Student: The target is a DUF6894 domain-containing protein from Microvirga: MPLFFFHIRGVRQELSRDELGLEFPDVQTVYHETFCAARDIAIELTACGRSPRGCTIEVMNAAGELVFELPFSEALDHQIHHLLRRFLQ

The starting nanobody, numbered sequentially, is: QVQLQESGGGLVQAGGSLRLSCAASGSISSTNRMGWYRQAPGKEREFVAAITSGGRTLYADSVKGRFTISRDNAKNTVYLQMNSLKPEDTAVYYCAVKENISGYLGYWGQGTQVTVSS

The predicted pose of the binder on its target:
Amino acid sequence: MPLFFFHIRGVRQELSRDELGLEFPDVQTVYHETFCAARDIAIELTACGRSPRGCTIEVMNAAGELVFELPFSEALDHQIHHLLRRFLQ
Amino acid sequence: QVQLQESGGGLVQAGGSLRLSCAASGSISSTNRMGWYRQAPGKEREFVAAITSGGRTLYADSVKGRFTISRDNAKNTVYLQMNSLKPEDTAVYYCAVKENISGYLGYWGQGTQVTVSS
């Protein structure tokens, strides 16, 4: 299975570097898992008094190429829009 | 909920060996990371070694070549073989399981004491 690396970048500095990586069957699965992880980490950062704003998970492949990146704000905004859509309907 | 139980700690003379084990119980994602951290009195907790469910490993420079991490995925159990032990290895050793794909969040064990006498 393809190998992916999950780095966390802050506003002007790296928050976490993934030197191990994890194997997933495809990019769609990785994207879904990354979305859930971004939400969870943003909640924990907020609980520790840190803003998740401007922070991003960068997903790299084994060749060192960027597959995609997911800003924490995007993960949070999507959840809020989903809840509002259900509530207003 | 995940529960972690470490075992295998104890007192050993310098140059000796110990094997730590940590069994994870509860519902765990099939894709995860398990590892070992340690904390000596008055010091911050430090990374020792980690292994992924796919078998990839990482070691702290201070233990590389002396410690070997391994796992049994069927039992969700991680092992740390510690050889050529030094007094500086004296610490409480903690098992960790990290299910968040970034390795940022996870579960911790209660710790097991390792004491290396000179």

Tutor: All structures and binding effects here are model predictions, and experiments might show otherwise.

Student: Does T31Q+R33F+N100A in the binder improve on the starting design?

Tutor: No, predicted binding declines sharply. Originally, CDR1's T31 rests against target L22 and F24, its R33 forms a salt bridge with target D18, and CDR3's N100 meets target A37 and I41. The variant cannot be placed reliably. Phenylalanine cannot make that salt bridge, a plausible cost, though any of the substitutions could contribute.

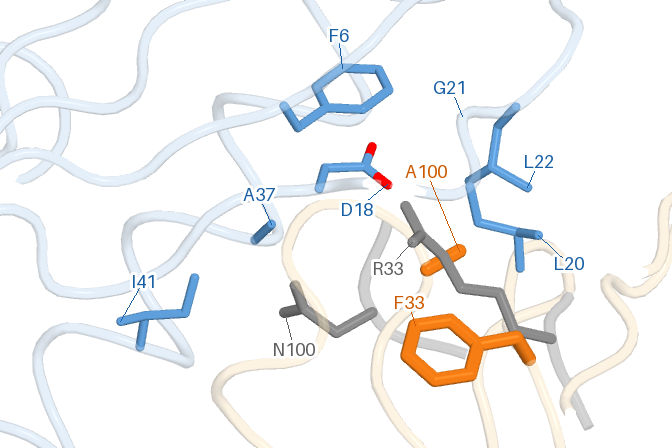
R33F and N100A near target D18, L22, A37 and I41, with old side chains gray, new ones orange and target residues blue. Only one of the repeated predictions is pictured each time, with dashes for its possible hydrogen bonds; the text goes by what most predictions agree on, which may be fewer bonds.

Student: Is R33F+R56I+T57L stronger or weaker than the running best?

Tutor: Much weaker, by prediction, with no dependable placement. Besides removing the salt bridge, it replaces CDR2's R56, which lies against target L3 and hydrogen-bonds to the target's L20 backbone. Binder T57 only grazes that leucine. R33F is common to both variants, but never appears alone.

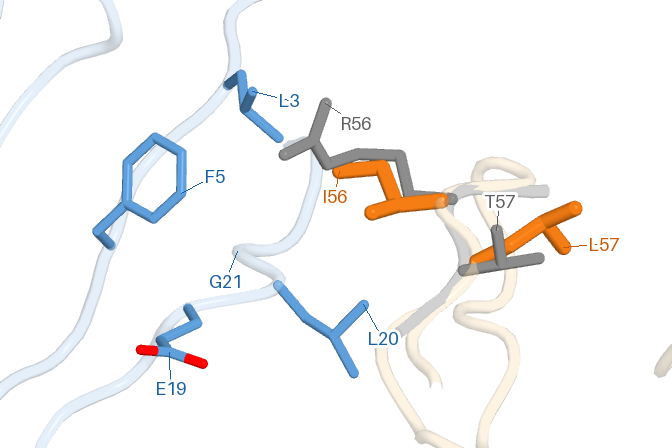
R56I and T57L, overlaid on the earlier pose, near target L3 and L20.

Student: True or false: T31V+A50G+Y104R binds about as well as the running best.

Tutor: True, as modelled, so the starting design stays. Binder V31 keeps threonine's contacts, and position 50 still just brushes target L20. R104 gives up tyrosine's contacts with target I8, S16 and I41, but a new hydrogen bond from binder T52 to target E23 may help compensate.

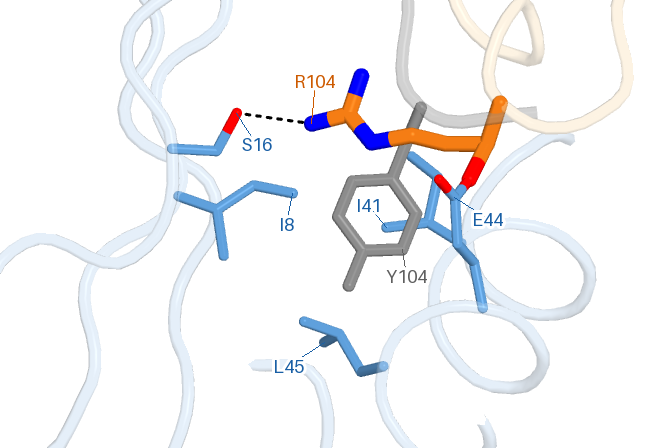
Y104R near target I8, S16, I41 and E44.

Student: Does T31N+G54S+E99V improve binding?

Tutor: Yes, predicted binding improves, and this becomes the running best. Binder N31 trades threonine's nonpolar contacts for a hydrogen bond to the backbone of target E23. In CDR2, S54 also bonds to E23, supplying a hydroxyl that glycine lacks. These bonds plausibly help, though V99, which has no steady contact, may also matter.

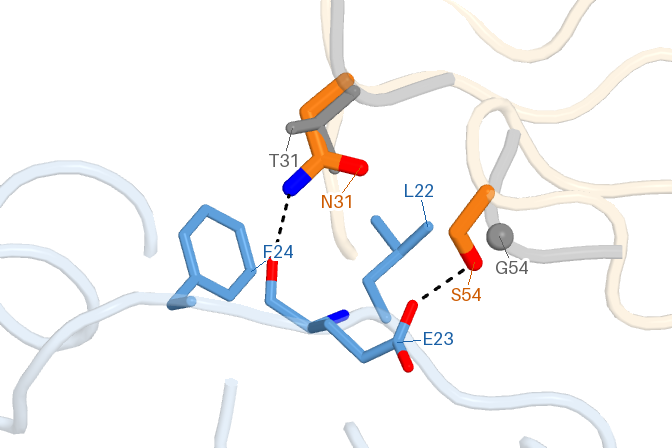
T31N and G54S near target L22, E23 and F24.

Student: Is N31Y+R33H+T57V stronger or weaker?

Tutor: Far weaker in the prediction, and its placement is uncertain. It replaces both the asparagine bonded to target E23 and the arginine paired with target D18. Histidine is shorter and mostly uncharged, so it probably substitutes poorly.

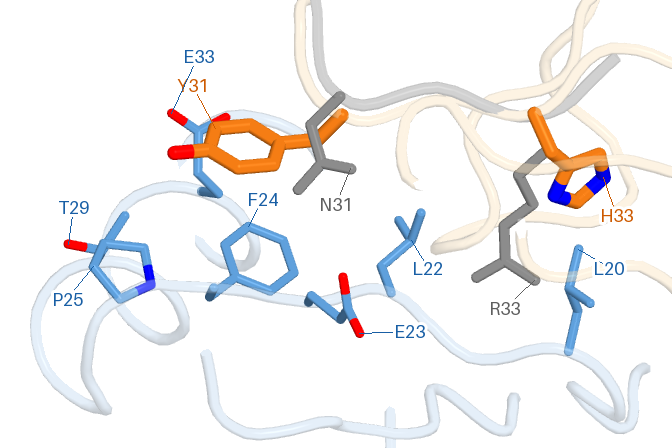
R33H and N31Y near target L22, E23 and F24.

Student: I claim N100D binds about like the running best. True?

Tutor: False; it is predicted to bind better and is carried forward. Binder D100 keeps the contact with target A37 and adds I41, while binder S102 gains target F6. The substitution alone earns the credit, perhaps through a snugger CDR3, but the contacts do not explain why a negative charge helps.

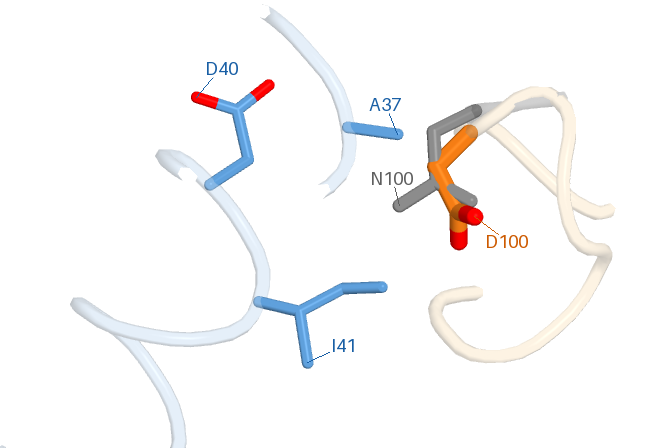
N100D near target A37, D40 and I41.

Student: Does N31M+T52M+D100V improve on that?

Tutor: No, computed binding falls steeply, and no clear pose emerges. Binder N31 loses the amide that bonds to target E23, T52 grows longer beside target L20 and L22, and the helpful aspartate goes. Lost polar interactions or crowding could be responsible.

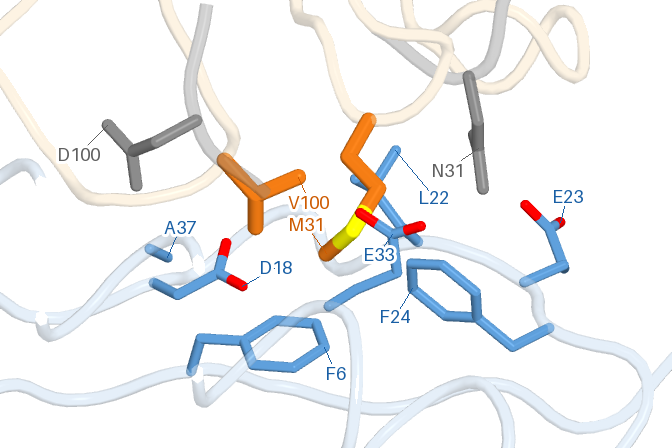
N31M and D100V, overlaid on the earlier pose, near target E23 and A37.

Student: Is A50G+I101L+L105F stronger or weaker?

Tutor: Predicted to be much weaker. Binder I101 sits among target F6, L22, F24, E33 and T34; leucine there exchanges L22 for A37. F105 keeps target E44 but leaves D40 and I41 for L45, and binder Y104 loses I41 too. A50G was tolerated earlier, so I suspect the altered CDR3 shapes fit less well.

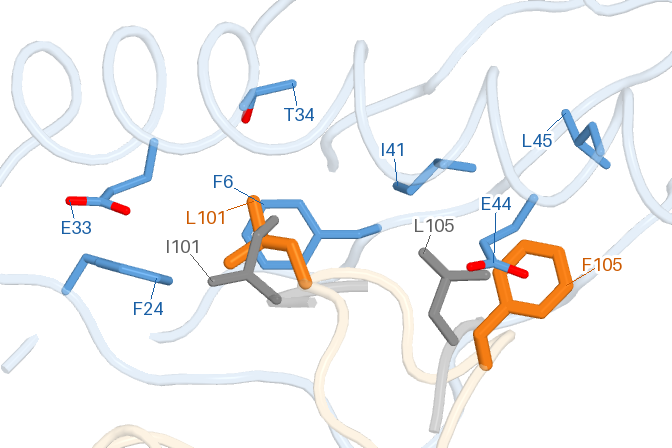
I101L and L105F near target F6, F24, I41, E44 and L45.

Student: True or false: R56S+D100N+G103N binds about equally.

Tutor: False; modelled binding is better, making this the running best, and the pose shifts. Binder S56 lets go of target L3 and L20. R33 abandons its salt bridge and takes over those contacts, including the backbone hydrogen bond, while framework Y37 reaches target L20. Binder N100 now only skims target L22, and N103 has no steady partner. The gain may come from the rearrangement as a whole.

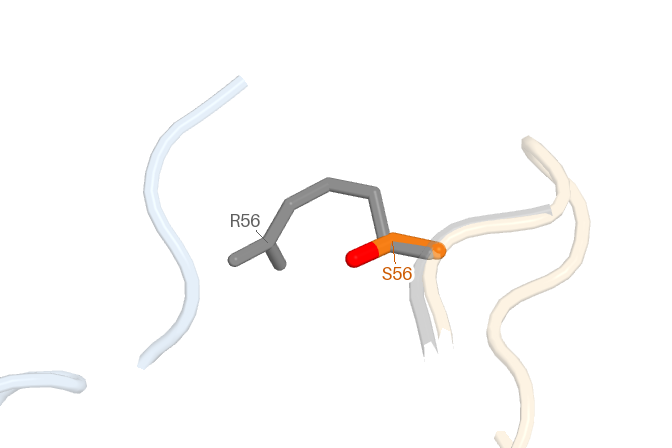
R56S, with the old binder overlaid on the new pose and no target residue close enough to draw.

Student: Does V97F+N100T+S102G improve binding?

Tutor: No, it is expected to bind far worse. Binder positions 97 and 100 remain marginal contacts, but S102 hydrogen-bonds to target D40, which glycine's lack of a side chain prevents. That loss, or a looser CDR3, may outweigh binder Y104's new contacts with target E44 and L45.

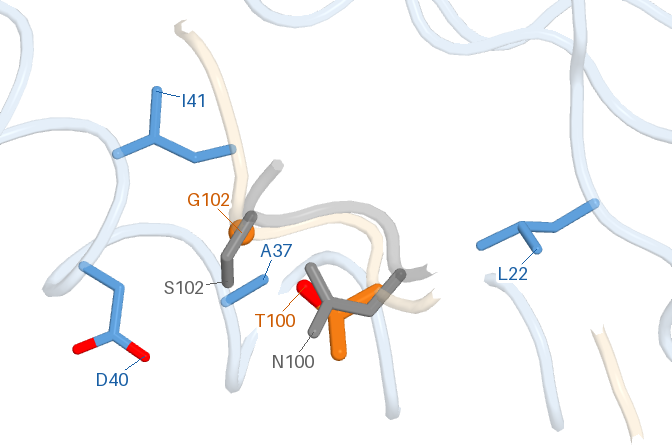
S102G and N100T near target L22 and D40.

Student: Is G35D+S53T+A96R stronger or weaker?

Tutor: Much weaker, according to the prediction, with no trustworthy pose. Binder G35 and A96 are tiny residues at the edge of target L20, whereas S53 has no steady contact. Larger, charged groups could crowd that leucine or disturb the nanobody's fold.

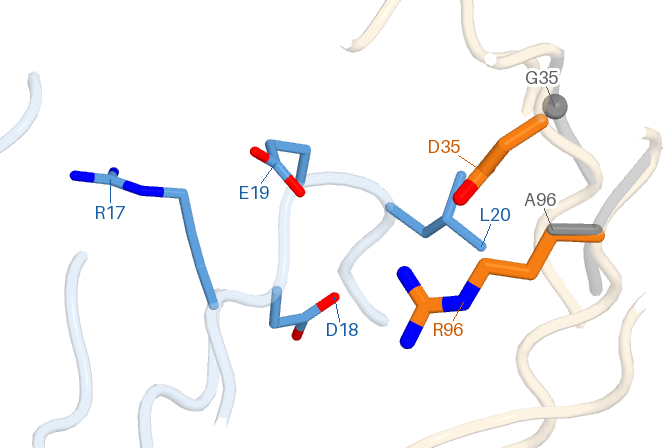
A96R and G35D, overlaid on the earlier pose, near target D18, E19 and L20.

Student: Suppose N31I+L58M+K98R binds about equally. Is that true?

Tutor: False; predicted binding is far worse and the arrangement unresolved. Binder K98 lies along target D18, L20, G21 and L22, where arginine keeps the charge but may be too broad. I31 also lacks the amide for bonding to target E23, while binder L58 is only peripheral.

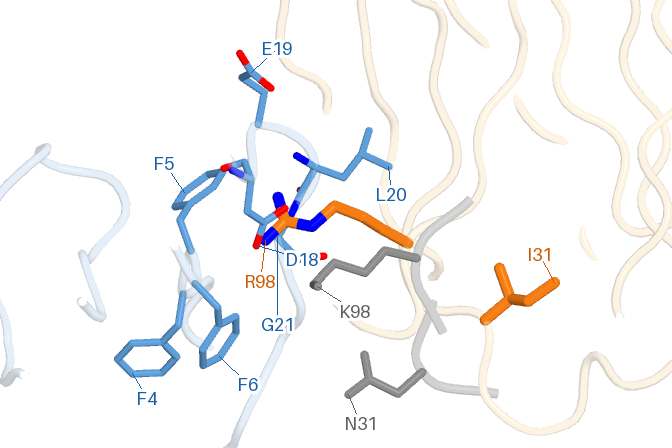
K98R and N31I, overlaid on the earlier pose, near target D18, L20 and G21.

Student: Does N32F+R33K+A50G improve binding?

Tutor: No, predicted binding is on a par, and the running best stays. Binder K33 loses target L3 and gains G21, but retains the bond to L20's backbone, suggesting that another long, positive donor can serve. Binder positions 32 and 50 hardly engage the target before or after.

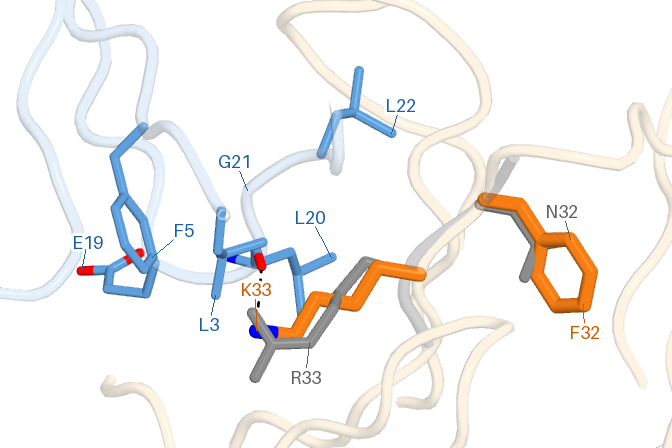
R33K and N32F near target L3, L20, G21 and L22.

Student: Is S53D+L58S+N100S stronger or weaker?

Tutor: Neither; it is computed to bind equivalently and is not kept. Binder D53 brings a like charge near target E23, S58 drops faint contacts with target F5 and E19, and S100 still skims target L22. Binder Y104 gains target E44, so small effects may cancel.

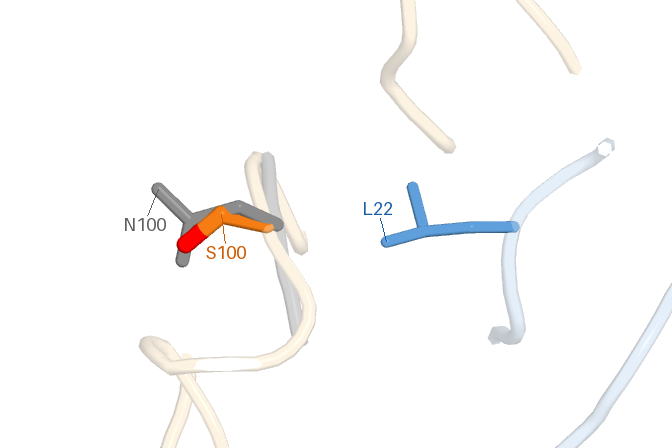
N100S near target L22.

Student: True or false: R33L+G35V+N100M binds about equally.

Tutor: False; it is predicted to be much worse. Binder L33 still touches target L3 and L20, but its side chain cannot hydrogen-bond. V35 presses against target L20 while binder Y37 loses it, perhaps displaced. M100 stays marginal, and binder S102's bond to target D40 disappears.

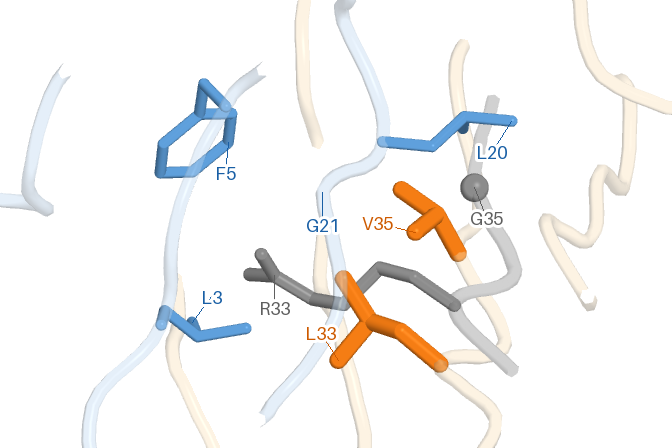
R33L and G35V near target L3 and L20.

Student: Does N32D+G35T+S53D improve binding?

Tutor: No, modelled binding drops greatly, without a credible pose. S53D was tolerated before, so suspicion falls on added bulk at binder position 35, beside target L20, or on a further negative charge facing this acidic stretch of the target.

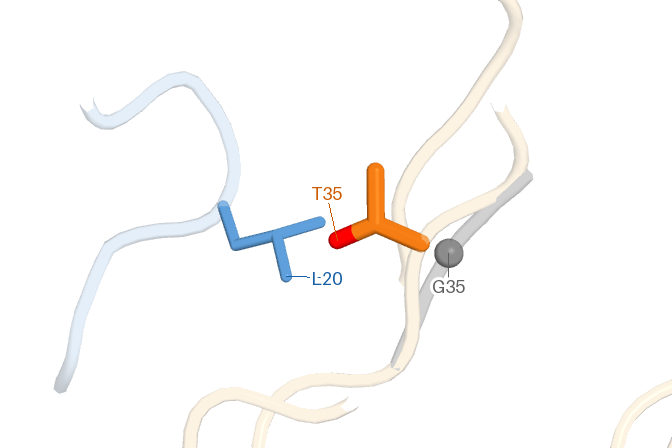
G35T, overlaid on the earlier pose, near target L20.

Student: Is N31Y+T52K+K98Y stronger or weaker?

Tutor: Far weaker by prediction, in a shifted pose. Binder Y31 swaps the bond to target E23 for contacts with F24, T29 and E33. K52 forms a salt bridge with target E23 and bonds to the backbone of L20 and G21. However, Y98 loses all of lysine's contacts, and binder R33 returns to target D18. The new bonds apparently cannot repay the losses.

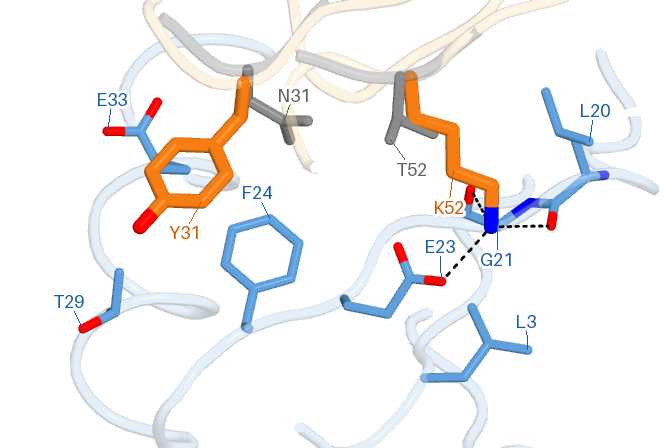
T52K and N31Y near target L20, G21, E23 and F24, with the old binder overlaid on the new pose.

Student: I claim L58N+S102D+Y104F binds about equally. True?

Tutor: False; it is expected to bind worse. Binder D102 replaces the hydrogen bond to target D40 with a like charge, which probably repels. F104 keeps target I8 and I41 but loses S16, including the backbone hydrogen bond. Binder position 58 stays peripheral.

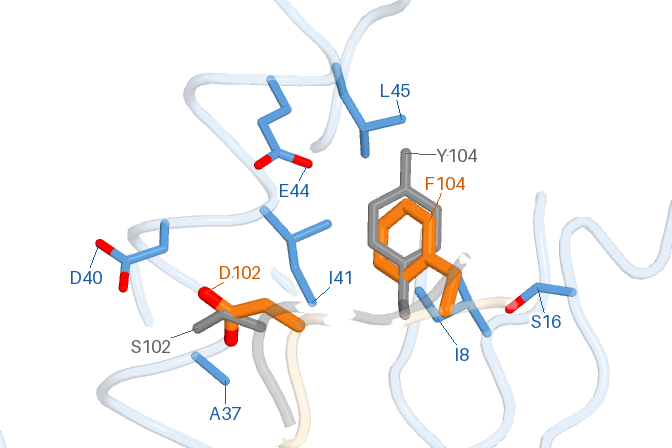
Y104F and S102D near target I8, S16, D40 and I41.

Student: Does A96W+V99K+N100L improve binding?

Tutor: No, predicted binding declines heavily, and the binder cannot be positioned with confidence. Binder A96 only brushes target L20, and V99 and N100 only brush L22, so lost contacts explain little. Tryptophan may simply not fit.

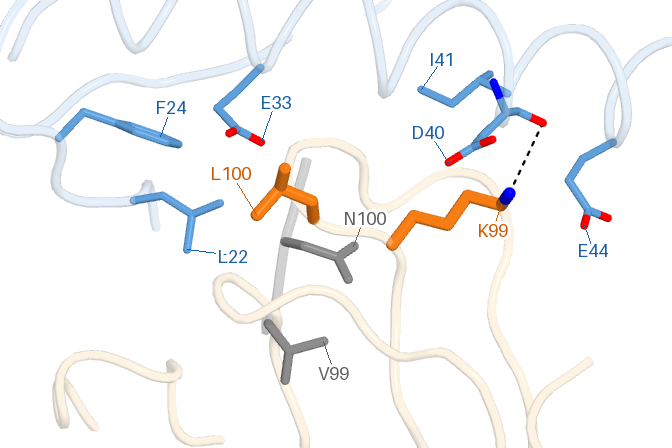
N100L and V99K near target L22, F24 and I41.

Student: Which design is best overall?

Tutor: The one carrying T31N+G54S+R56S+E99V+G103N, with position 100 back at asparagine. It is predicted to bind far better than the start, with a confidently modelled interface: QVQLQESGGGLVQAGGSLRLSCAASGSISSNNRMGWYRQAPGKEREFVAAITSSGSTLYADSVKGRFTISRDNAKNTVYLQMNSLKPEDTAVYYCAVKVNISNYLGYWGQGTQVTVSS

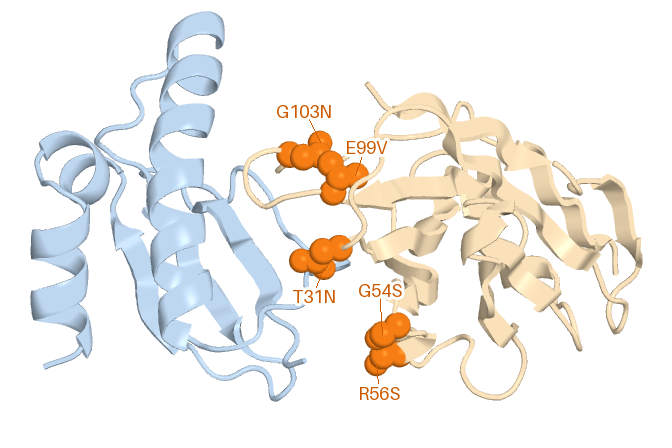
The final complex, with the target pale blue, the binder pale orange and side chains differing from the start as orange spheres.

Student: What does this target want from a binder?

Tutor: The predictions favor a binder that grips the target's loop from D18 to E23. That means a long, positive donor at binder position 33 for L20's backbone, K98 lying along the loop, framework Y37 and F47 against target E19, and small polar N31, T52 and S54 around target E23. In CDR3, they favor nonpolar I101 against target F6, F24 and A37, the S102 hydroxyl for target D40, and Y104 against target I8 and I41, although a variant with arginine there breaks even in the earlier pose.

They disfavor bulk at binder positions 31, 35 and 96, nonpolar residues at 33 and 100, and a negative charge facing target D40. Those warnings come from combined substitutions, so each remains an inference.